The starting design was a 125-residue nanobody directed at a heavy-metal-associated protein from Halomicrobium, possibly a single domain of it.

Target sequence: MSKFIIDVDGMVCRNCEEMVEEEIANQCCIETVAADAPADEVAVAGPVSAIESVVETIESLGYTVED

Starting nanobody: QVQLVESGGGSVQAGGSLRLSCAASGRTSSIVQIAWFRQAPGKERENVAVINFNIDKAYYAESVKGRFTISRDNAKNTVYLQMNSLKPEDTAVYYCAANVKERLSSGRYKNVDYWGQGTQVTVSS

Predicted starting complex, target first:
């Protein structure tokens, strides 16, 4: 079980944070997720193997994940 | 560039309804989402609703759930905010904002926000 922070461009509102959190939380094996739009960050607790699918979910919403 | 024009604001009695429109023009194919914000005098601007174009889902602030509905007309590049059961505390200037995914000269992408000029909504008791 790991905690990882993803830098995300495009979350500009409180309901955007809820959208990102909901879509990520629907994935298998995610323990916690918190989106912080002012910080351009999404913090996730879960297995390291979930990182790729979390990134794909964020990008599918139209946001940009920073390298 | 994207241009946004709000319309549909006005004065209404408490319990009434209004429908706001946010008409987008320019490079609209790159719009990721459109959100409505509002700002009452002396208060911070707050996000009221957002609709994501990629998953076609809408999200709402708790204060408006069940009363407001955001929707889009893809053919017209227009997003609507249907406001029912209006209360005096809904009085504010309403703004739409578009988040647009833009390609930089470097080849990387960046999400940029564009804002409308705002439309006044006044709800009298």
């Amino acid at each position: 079980m790991s905690k990882f922070i993803i830098d995300v461009d495009g979350m500009v509102c409180r309901n955007c944070e809820e959208m990102v959190e909901e879509e990520i939380a629907n994935q298998c094996c995610i323990e916690t997720v918190a989106a912080d739009a002012p910080a351009d960050e999404v913090a996730v607790a879960g297995p390291v193997s979930a990182i790729e699918s979390v990134v794909e979910t964020i990008e599918s919403l139209g946001y940009t994940v920073e390298d | 560039q994207v241009q946004l024009v709000e319309s549909g604001g006005g004065s209404v009695q408490a319990g009434g309804s209004l429908r706001l429109s946010c008409a987008a023009s320019g490079r609209t194919s790159s719009i990721v989402q459109i959100a409505w914000f509002r700002q009452a005098p002396g208060k911070e601007r707050e996000n009221v609703a957002v609709i994501n174009f990629n998953i076609d889902k809408a999200y709402y602030a708790e204060s408006v759930k069940g009363r407001f509905t955001i929707s889009r007309d893809n053919a017209k590049n227009t997003v609507y905010l249907q406001m029912n059961s209006l209360k005096p505390e809904d009085t504010a200037v309403y703004y739409c904002a578009a988040n647009v995914k833009e390609r930089l000269s470097s080849g990387r992408y960046k999400n940029v926000d564009y804002w409308g000029q705002g439309t006044q909504v006044t709800v009298s008791s």

Every structure here was modelled, and every gain, loss or lack of change is a computed estimate with no measurement behind it. Residues are numbered sequentially along each chain, without an antibody numbering scheme.

The nanobody's CDR2 lay across the target's helices, with N52, N54, I55, K57 and Y59 meeting a patch that included target M19, E22, E23 and L61. Framework F37 and N47, together with CDR2 V50, covered target C13 and N15. CDR1 reached target G62 and Y63, while CDR3 met target D9, G10, V12 and T64. Each step mutated the nanobody and was compared with the parent sequence, the best design up to that point.

The first step, V32→Y/N111→K, gave a large predicted loss. V32 had rested against target G62, and N111 had hydrogen-bonded to target D9, G62 and T64. The variant could not be placed with confidence. Either a bulky ring at 32 or the removal of the compact amide at 111 could have upset the fit.

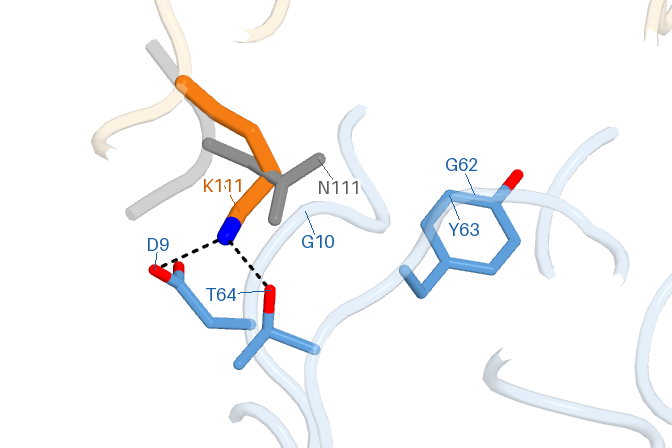
N111→K beside target D9, G10, G62, Y63 and T64, with the old side chain gray, the new one orange and target residues blue, as in all close-ups. These views use one predicted model apiece and draw its polar contacts as dashes; only those that persist from model to model count as bonds in the text.

N54→F/I55→F scored far below the parent sequence. In CDR2, N54 had hydrogen-bonded to the backbone of target S60, and I55 had nestled among target M19, E23 and L61. No reliable pose emerged, perhaps because adjacent aromatic rings were too much for this space.

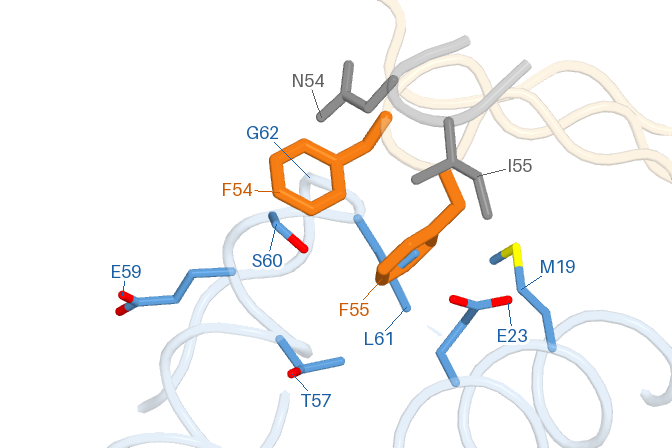
N54→F/I55→F laid onto the parent's pose, near target M19, E23, S60 and L61.

N52→Y/Y59→R came out behind in the prediction. Y52 still touched target M19 but lacked the asparagine's hydrogen bond to the target L61 backbone. R59 formed a salt bridge with target E22 while giving up the tyrosine's contacts with target N15 and E23. Binder N47, N54 and I55 also lost contacts, so the new charge pair apparently did not make up for a looser fit.

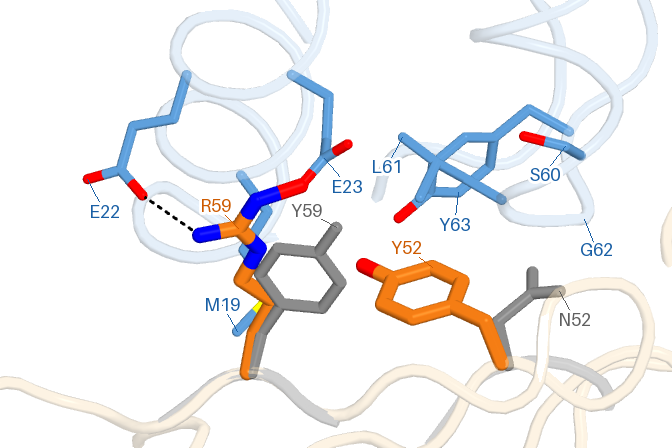
N52→Y/Y59→R near target M19, E22, E23 and L61, with the old binder laid onto the new pose.

I55→T/Y59→P was predicted to be harmful. The smaller T55 kept only target L61, letting go of M19 and E23. P59 stayed against target N15 and M19 but could not hydrogen-bond to the glutamates. Thinner coverage of the helix is a plausible cause, and proline may also have strained the binder's backbone.

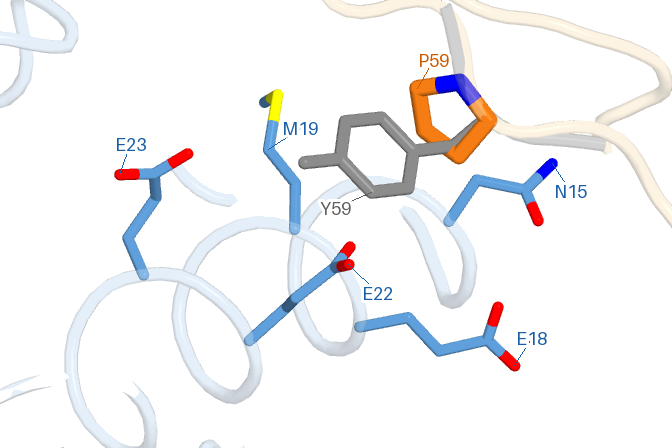
Y59→P beside target N15, E18, M19, E22 and E23.

The next step, N99→D/N111→G, brought a predicted loss and left the pose uncertain. In CDR3, N99 had only grazed target G10 and V12, and aspartate would put a charge beside that nonpolar loop. Glycine at 111 removed the side chain that had reached toward target G62 and T64. Either could have contributed.

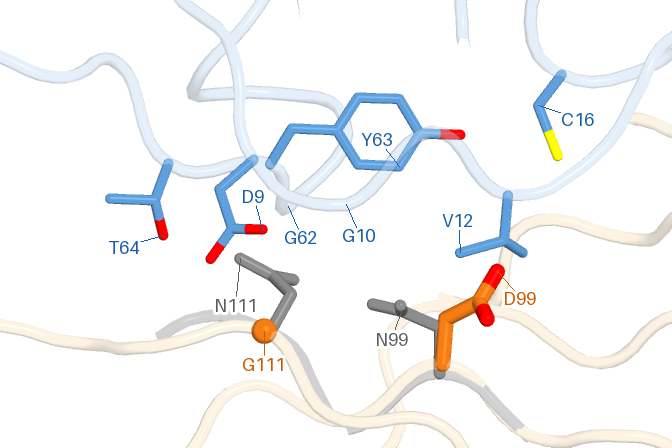
N99→D/N111→G laid onto the parent's pose, near target D9, G10, V12, G62 and T64.

With N52→R/Y59→L, the design fell far behind in the prediction and had no dependable pose. The short N52 had fitted against target M19 while bonding to the L61 backbone, a geometry arginine would struggle to copy. Leucine at 59 also removed the hydroxyl available to target E22 and E23.

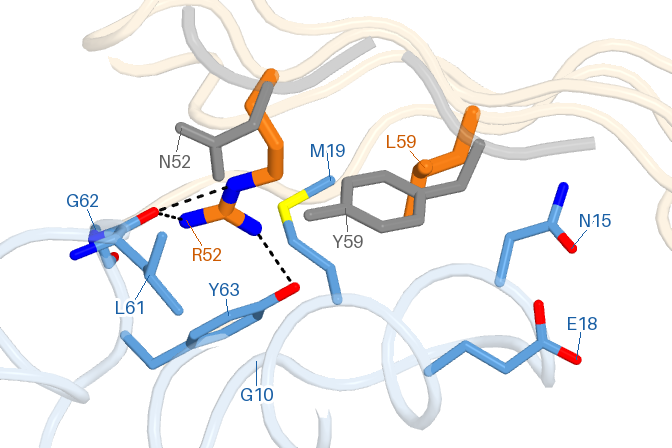
N52→R/Y59→L near target N15, E18, M19 and L61.

N52→K/Y59→T produced a large predicted loss. No trustworthy complex was available to inspect. Lysine would bring a long, charged side chain to target M19 and L61, while threonine would cover much less of the helix than tyrosine had.

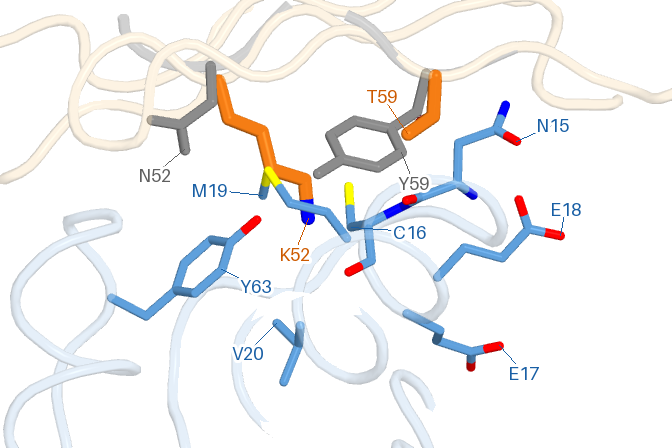
N52→K/Y59→T laid onto the parent's pose, near target N15, E18, M19 and Y63.

Y109→F/D113→N was predicted to be harmless, with no clear benefit. Both rings at CDR3 position 109 merely brushed target T64, and N113 lay against target V12 as the aspartate had. Neither the hydroxyl nor the negative charge seemed important.

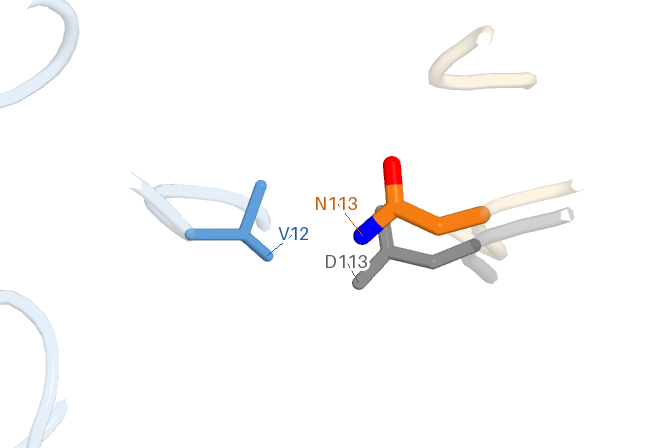
D113→N beside target V12.

S106→D/R108→S scored about level with the parent sequence. Neither CDR3 position made lasting contact with the target before or after, which probably explains why a shift toward negative charge mattered so little.

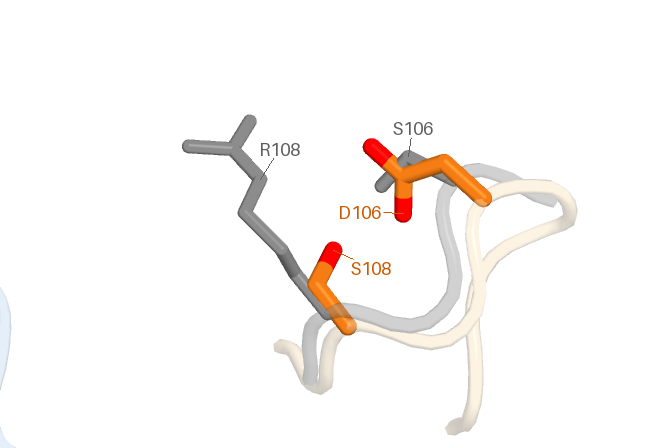
S106→D/R108→S, with no target residue close enough to be drawn.

Y59→L/N111→F scored below the parent sequence. L59 touched target E18 and M19, and F111 lay against target D9, G10 and Y63, but the hydrogen bonds at both positions were gone. New ones from binder N54 and K101 appeared, while binder Q33 slackened against target Y63, and F37 and N47 left target C13. The ring seemed a poor substitute for the amide at 111, though its effect was not isolated.

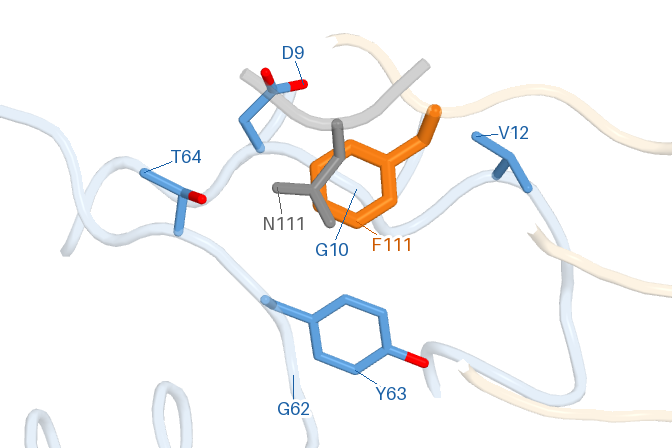
N111→F among target D9, G10, V12, G62, Y63 and T64.

Q33→F/K101→S was predicted to be very harmful, and the model settled on no convincing pose. Q33 in CDR1 had both leaned on and hydrogen-bonded to target Y63, whereas K101 in CDR3 had only skimmed target G62 through T64. Loss of the glutamine's closer, polar contact is the likelier explanation.

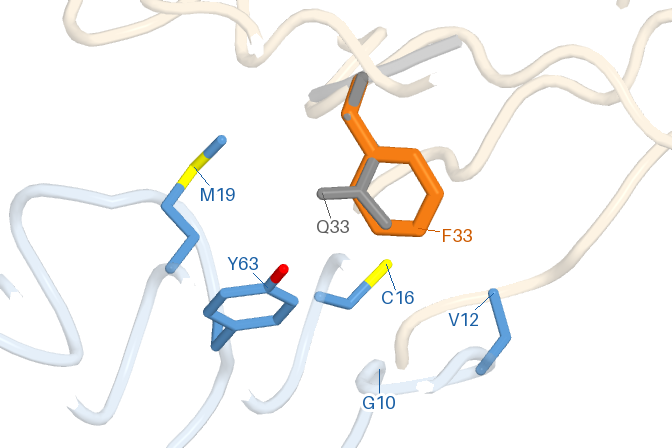
Q33→F near target G10, V12, C16, M19 and Y63.

K57→R/Y109→L left the prediction essentially unchanged. R57 preserved the salt bridge to target E23, and L109 remained at the fringe of target T64. Either basic side chain appeared able to serve at 57, and 109 did not seem to need a ring.

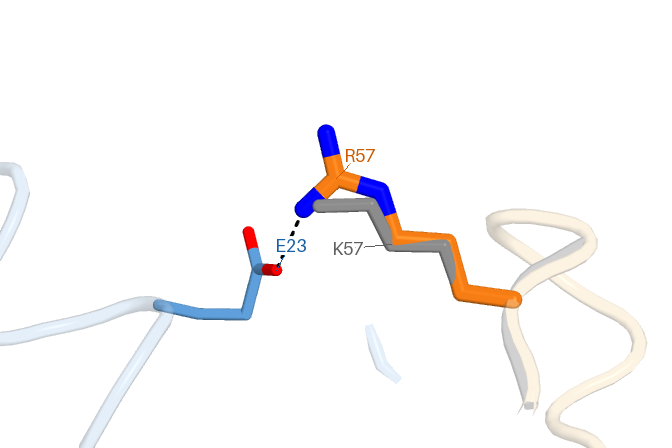
K57→R beside target E23.

N52→D/N99→S came out far behind in the prediction, without a credible pose. Aspartate matches asparagine in size but cannot donate a side-chain hydrogen bond to a backbone carbonyl such as that of target L61, and it adds charge beside target M19. That may have mattered more than shortening N99, which had scarcely reached the target.

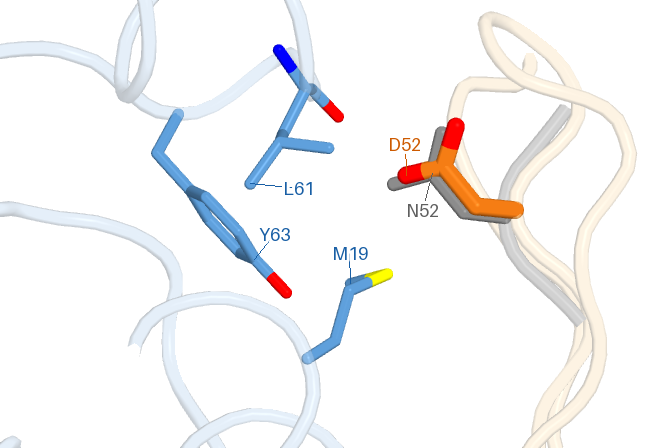
N52→D beside target M19, L61 and Y63.

N54→M/N99→L gave a predicted gain and became the parent sequence. M54 kept contact with target L61 while surrendering the hydrogen bond to target S60. L99 settled against target G10 and Y63, where asparagine had made little contact, although binder D113 drifted off target V12. Better nonpolar packing probably explains the gain, with the share of each mutation unknown.

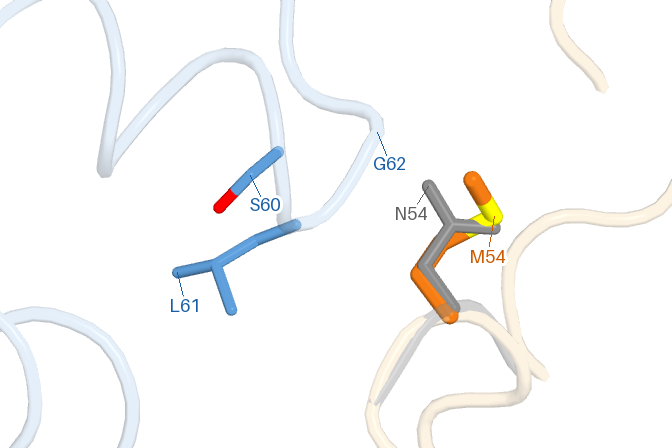
N54→M beside target S60, L61 and G62.

V32→P/L99→I scored below this new parent. P32 still touched target G62, but I99 exchanged target Y63 for V12, and binder K101 picked up a hydrogen bond to the Y63 backbone. Leucine's shape may have suited the site better, or proline may have constrained CDR1 unfavorably.

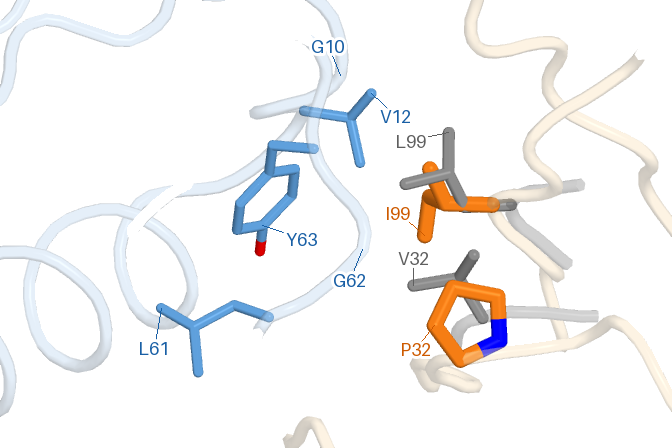
V32→P/L99→I near target G10, V12, L61, G62 and Y63.

K101→L/D113→I came out ahead in the prediction, and both mutations were carried forward. I113 restored contact with target V12, this time with a hydrophobic side chain well matched to valine. L101, like the lysine, stayed marginal near target G62 and T64. The contacts point to 113, although removing a charge at 101 may also have helped.

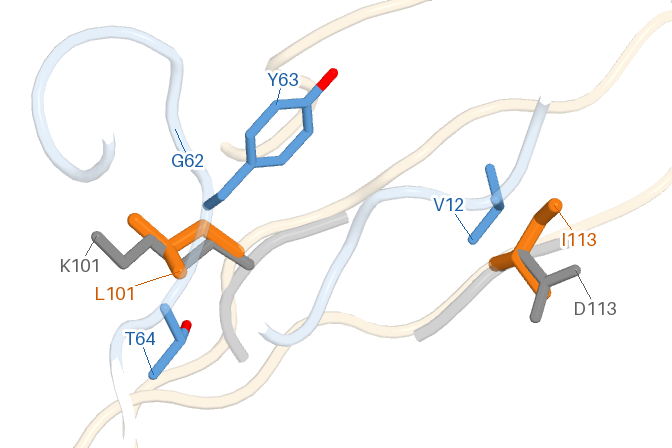
K101→L/D113→I near target V12, G62, Y63 and T64.

V50→T/K57→L led to a large predicted loss. T50 gained hydrogen bonds to target N15 but lost the valine's contact with target C13. L57 gave up the salt bridge to target E23 and found no stable partner. The added polar bonds apparently could not offset what was removed.

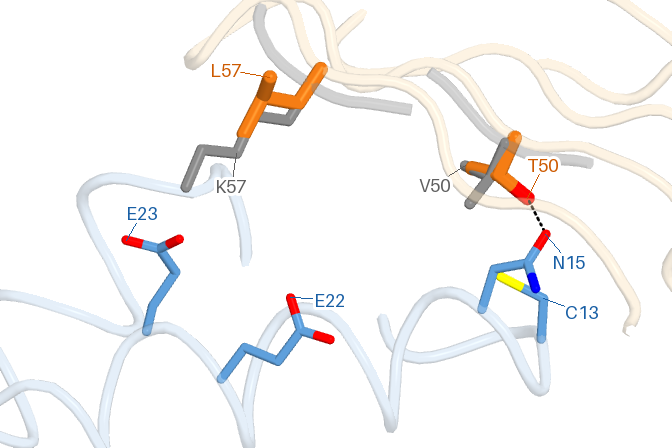
V50→T/K57→L near target C13, N15, E22 and E23.

Y59→I/V112→S was predicted to be helpful and was adopted into the parent sequence. By this point Y59 touched target E18, M19 and E22, with a hydrogen bond to E22. I59 instead lay against target N15, E18 and M19, and binder K57 added a salt bridge to E22, while I55 lost touch with M19. The smaller side chain may have freed the glutamate for lysine. CDR3 position 112 stayed clear of the target, so the contacts cannot explain any part it played.

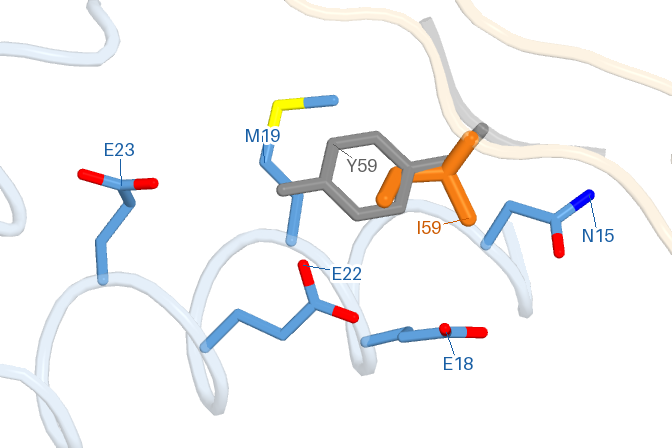
Y59→I beside target N15, E18, M19, E22 and E23.

K57→N/I113→Y scored far below the parent sequence. K57 had lain across target M19 and paired with E22 and E23, all of which the short, neutral asparagine hardly reached. Y113 still touched target V12, but binder Q33, N47 and V50 lost contacts. The missing salt bridges are the most evident explanation, though the larger ring may also have shifted the binder.

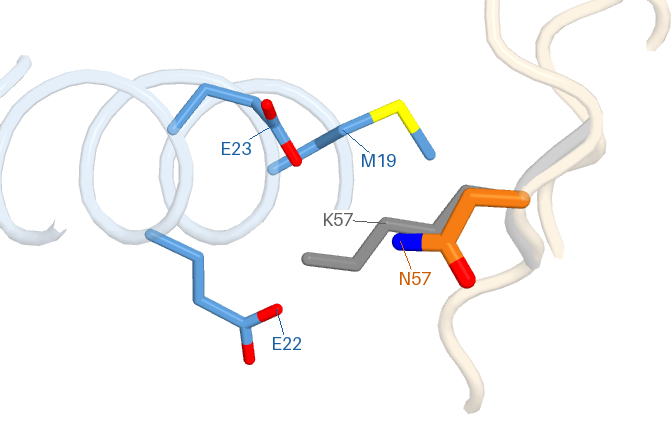
K57→N beside target M19, E22 and E23.

The best design overall carried N54→M/Y59→I/N99→L/K101→L/V112→S/D113→I. It came out far ahead of the start in the prediction, with a confidently modelled interface.

Final nanobody: QVQLVESGGGSVQAGGSLRLSCAASGRTSSIVQIAWFRQAPGKERENVAVINFMIDKAIYAESVKGRFTISRDNAKNTVYLQMNSLKPEDTAVYYCAALVLERLSSGRYKNSIYWGQGTQVTVSS

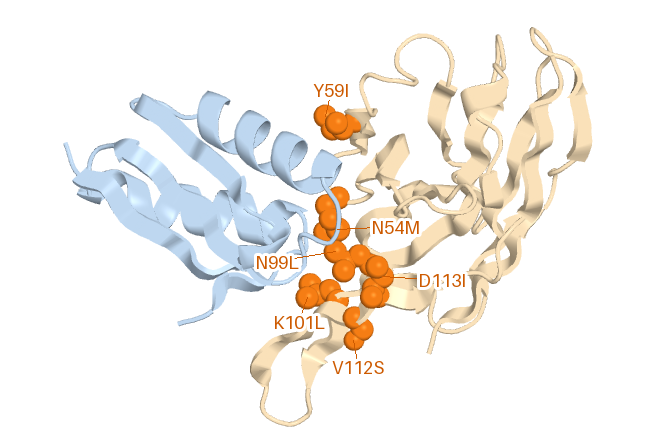
The final complex, with the target pale blue, the binder pale orange and side chains that differ from the start shown as orange spheres.

Against this target, the predictions favor medium-sized hydrophobic side chains around a preserved set of polar contacts. Because the mutations came in pairs, each preference remains an inference. The favored nonpolar residues were methionine at binder 54 against target L61, isoleucine at 55 against L61 and E23, isoleucine at 59 along N15, E18 and M19, leucine at 99 against G10 and Y63, and isoleucine at 113 against V12. Binder V32 on target G62, and the F37, N47 and V50 cluster over target C13 and N15, stayed in place, though F37 and N47 were never varied.

The predictions also favor keeping the amides of binder Q33 for target Y63, N52 for the target L61 backbone, and N111 for target G62 and T64. Position 57 appeared to need a long, positive side chain facing the target's E22 and E23, with lysine retained and arginine tolerated when tried. Binder positions 106, 108 and 109 looked permissive. The changes to avoid, on these predictions, are replacing those amides, neutralizing 57, and introducing aromatic rings at 32, 54, 55 or 113, each of which featured only in steps that lost ground.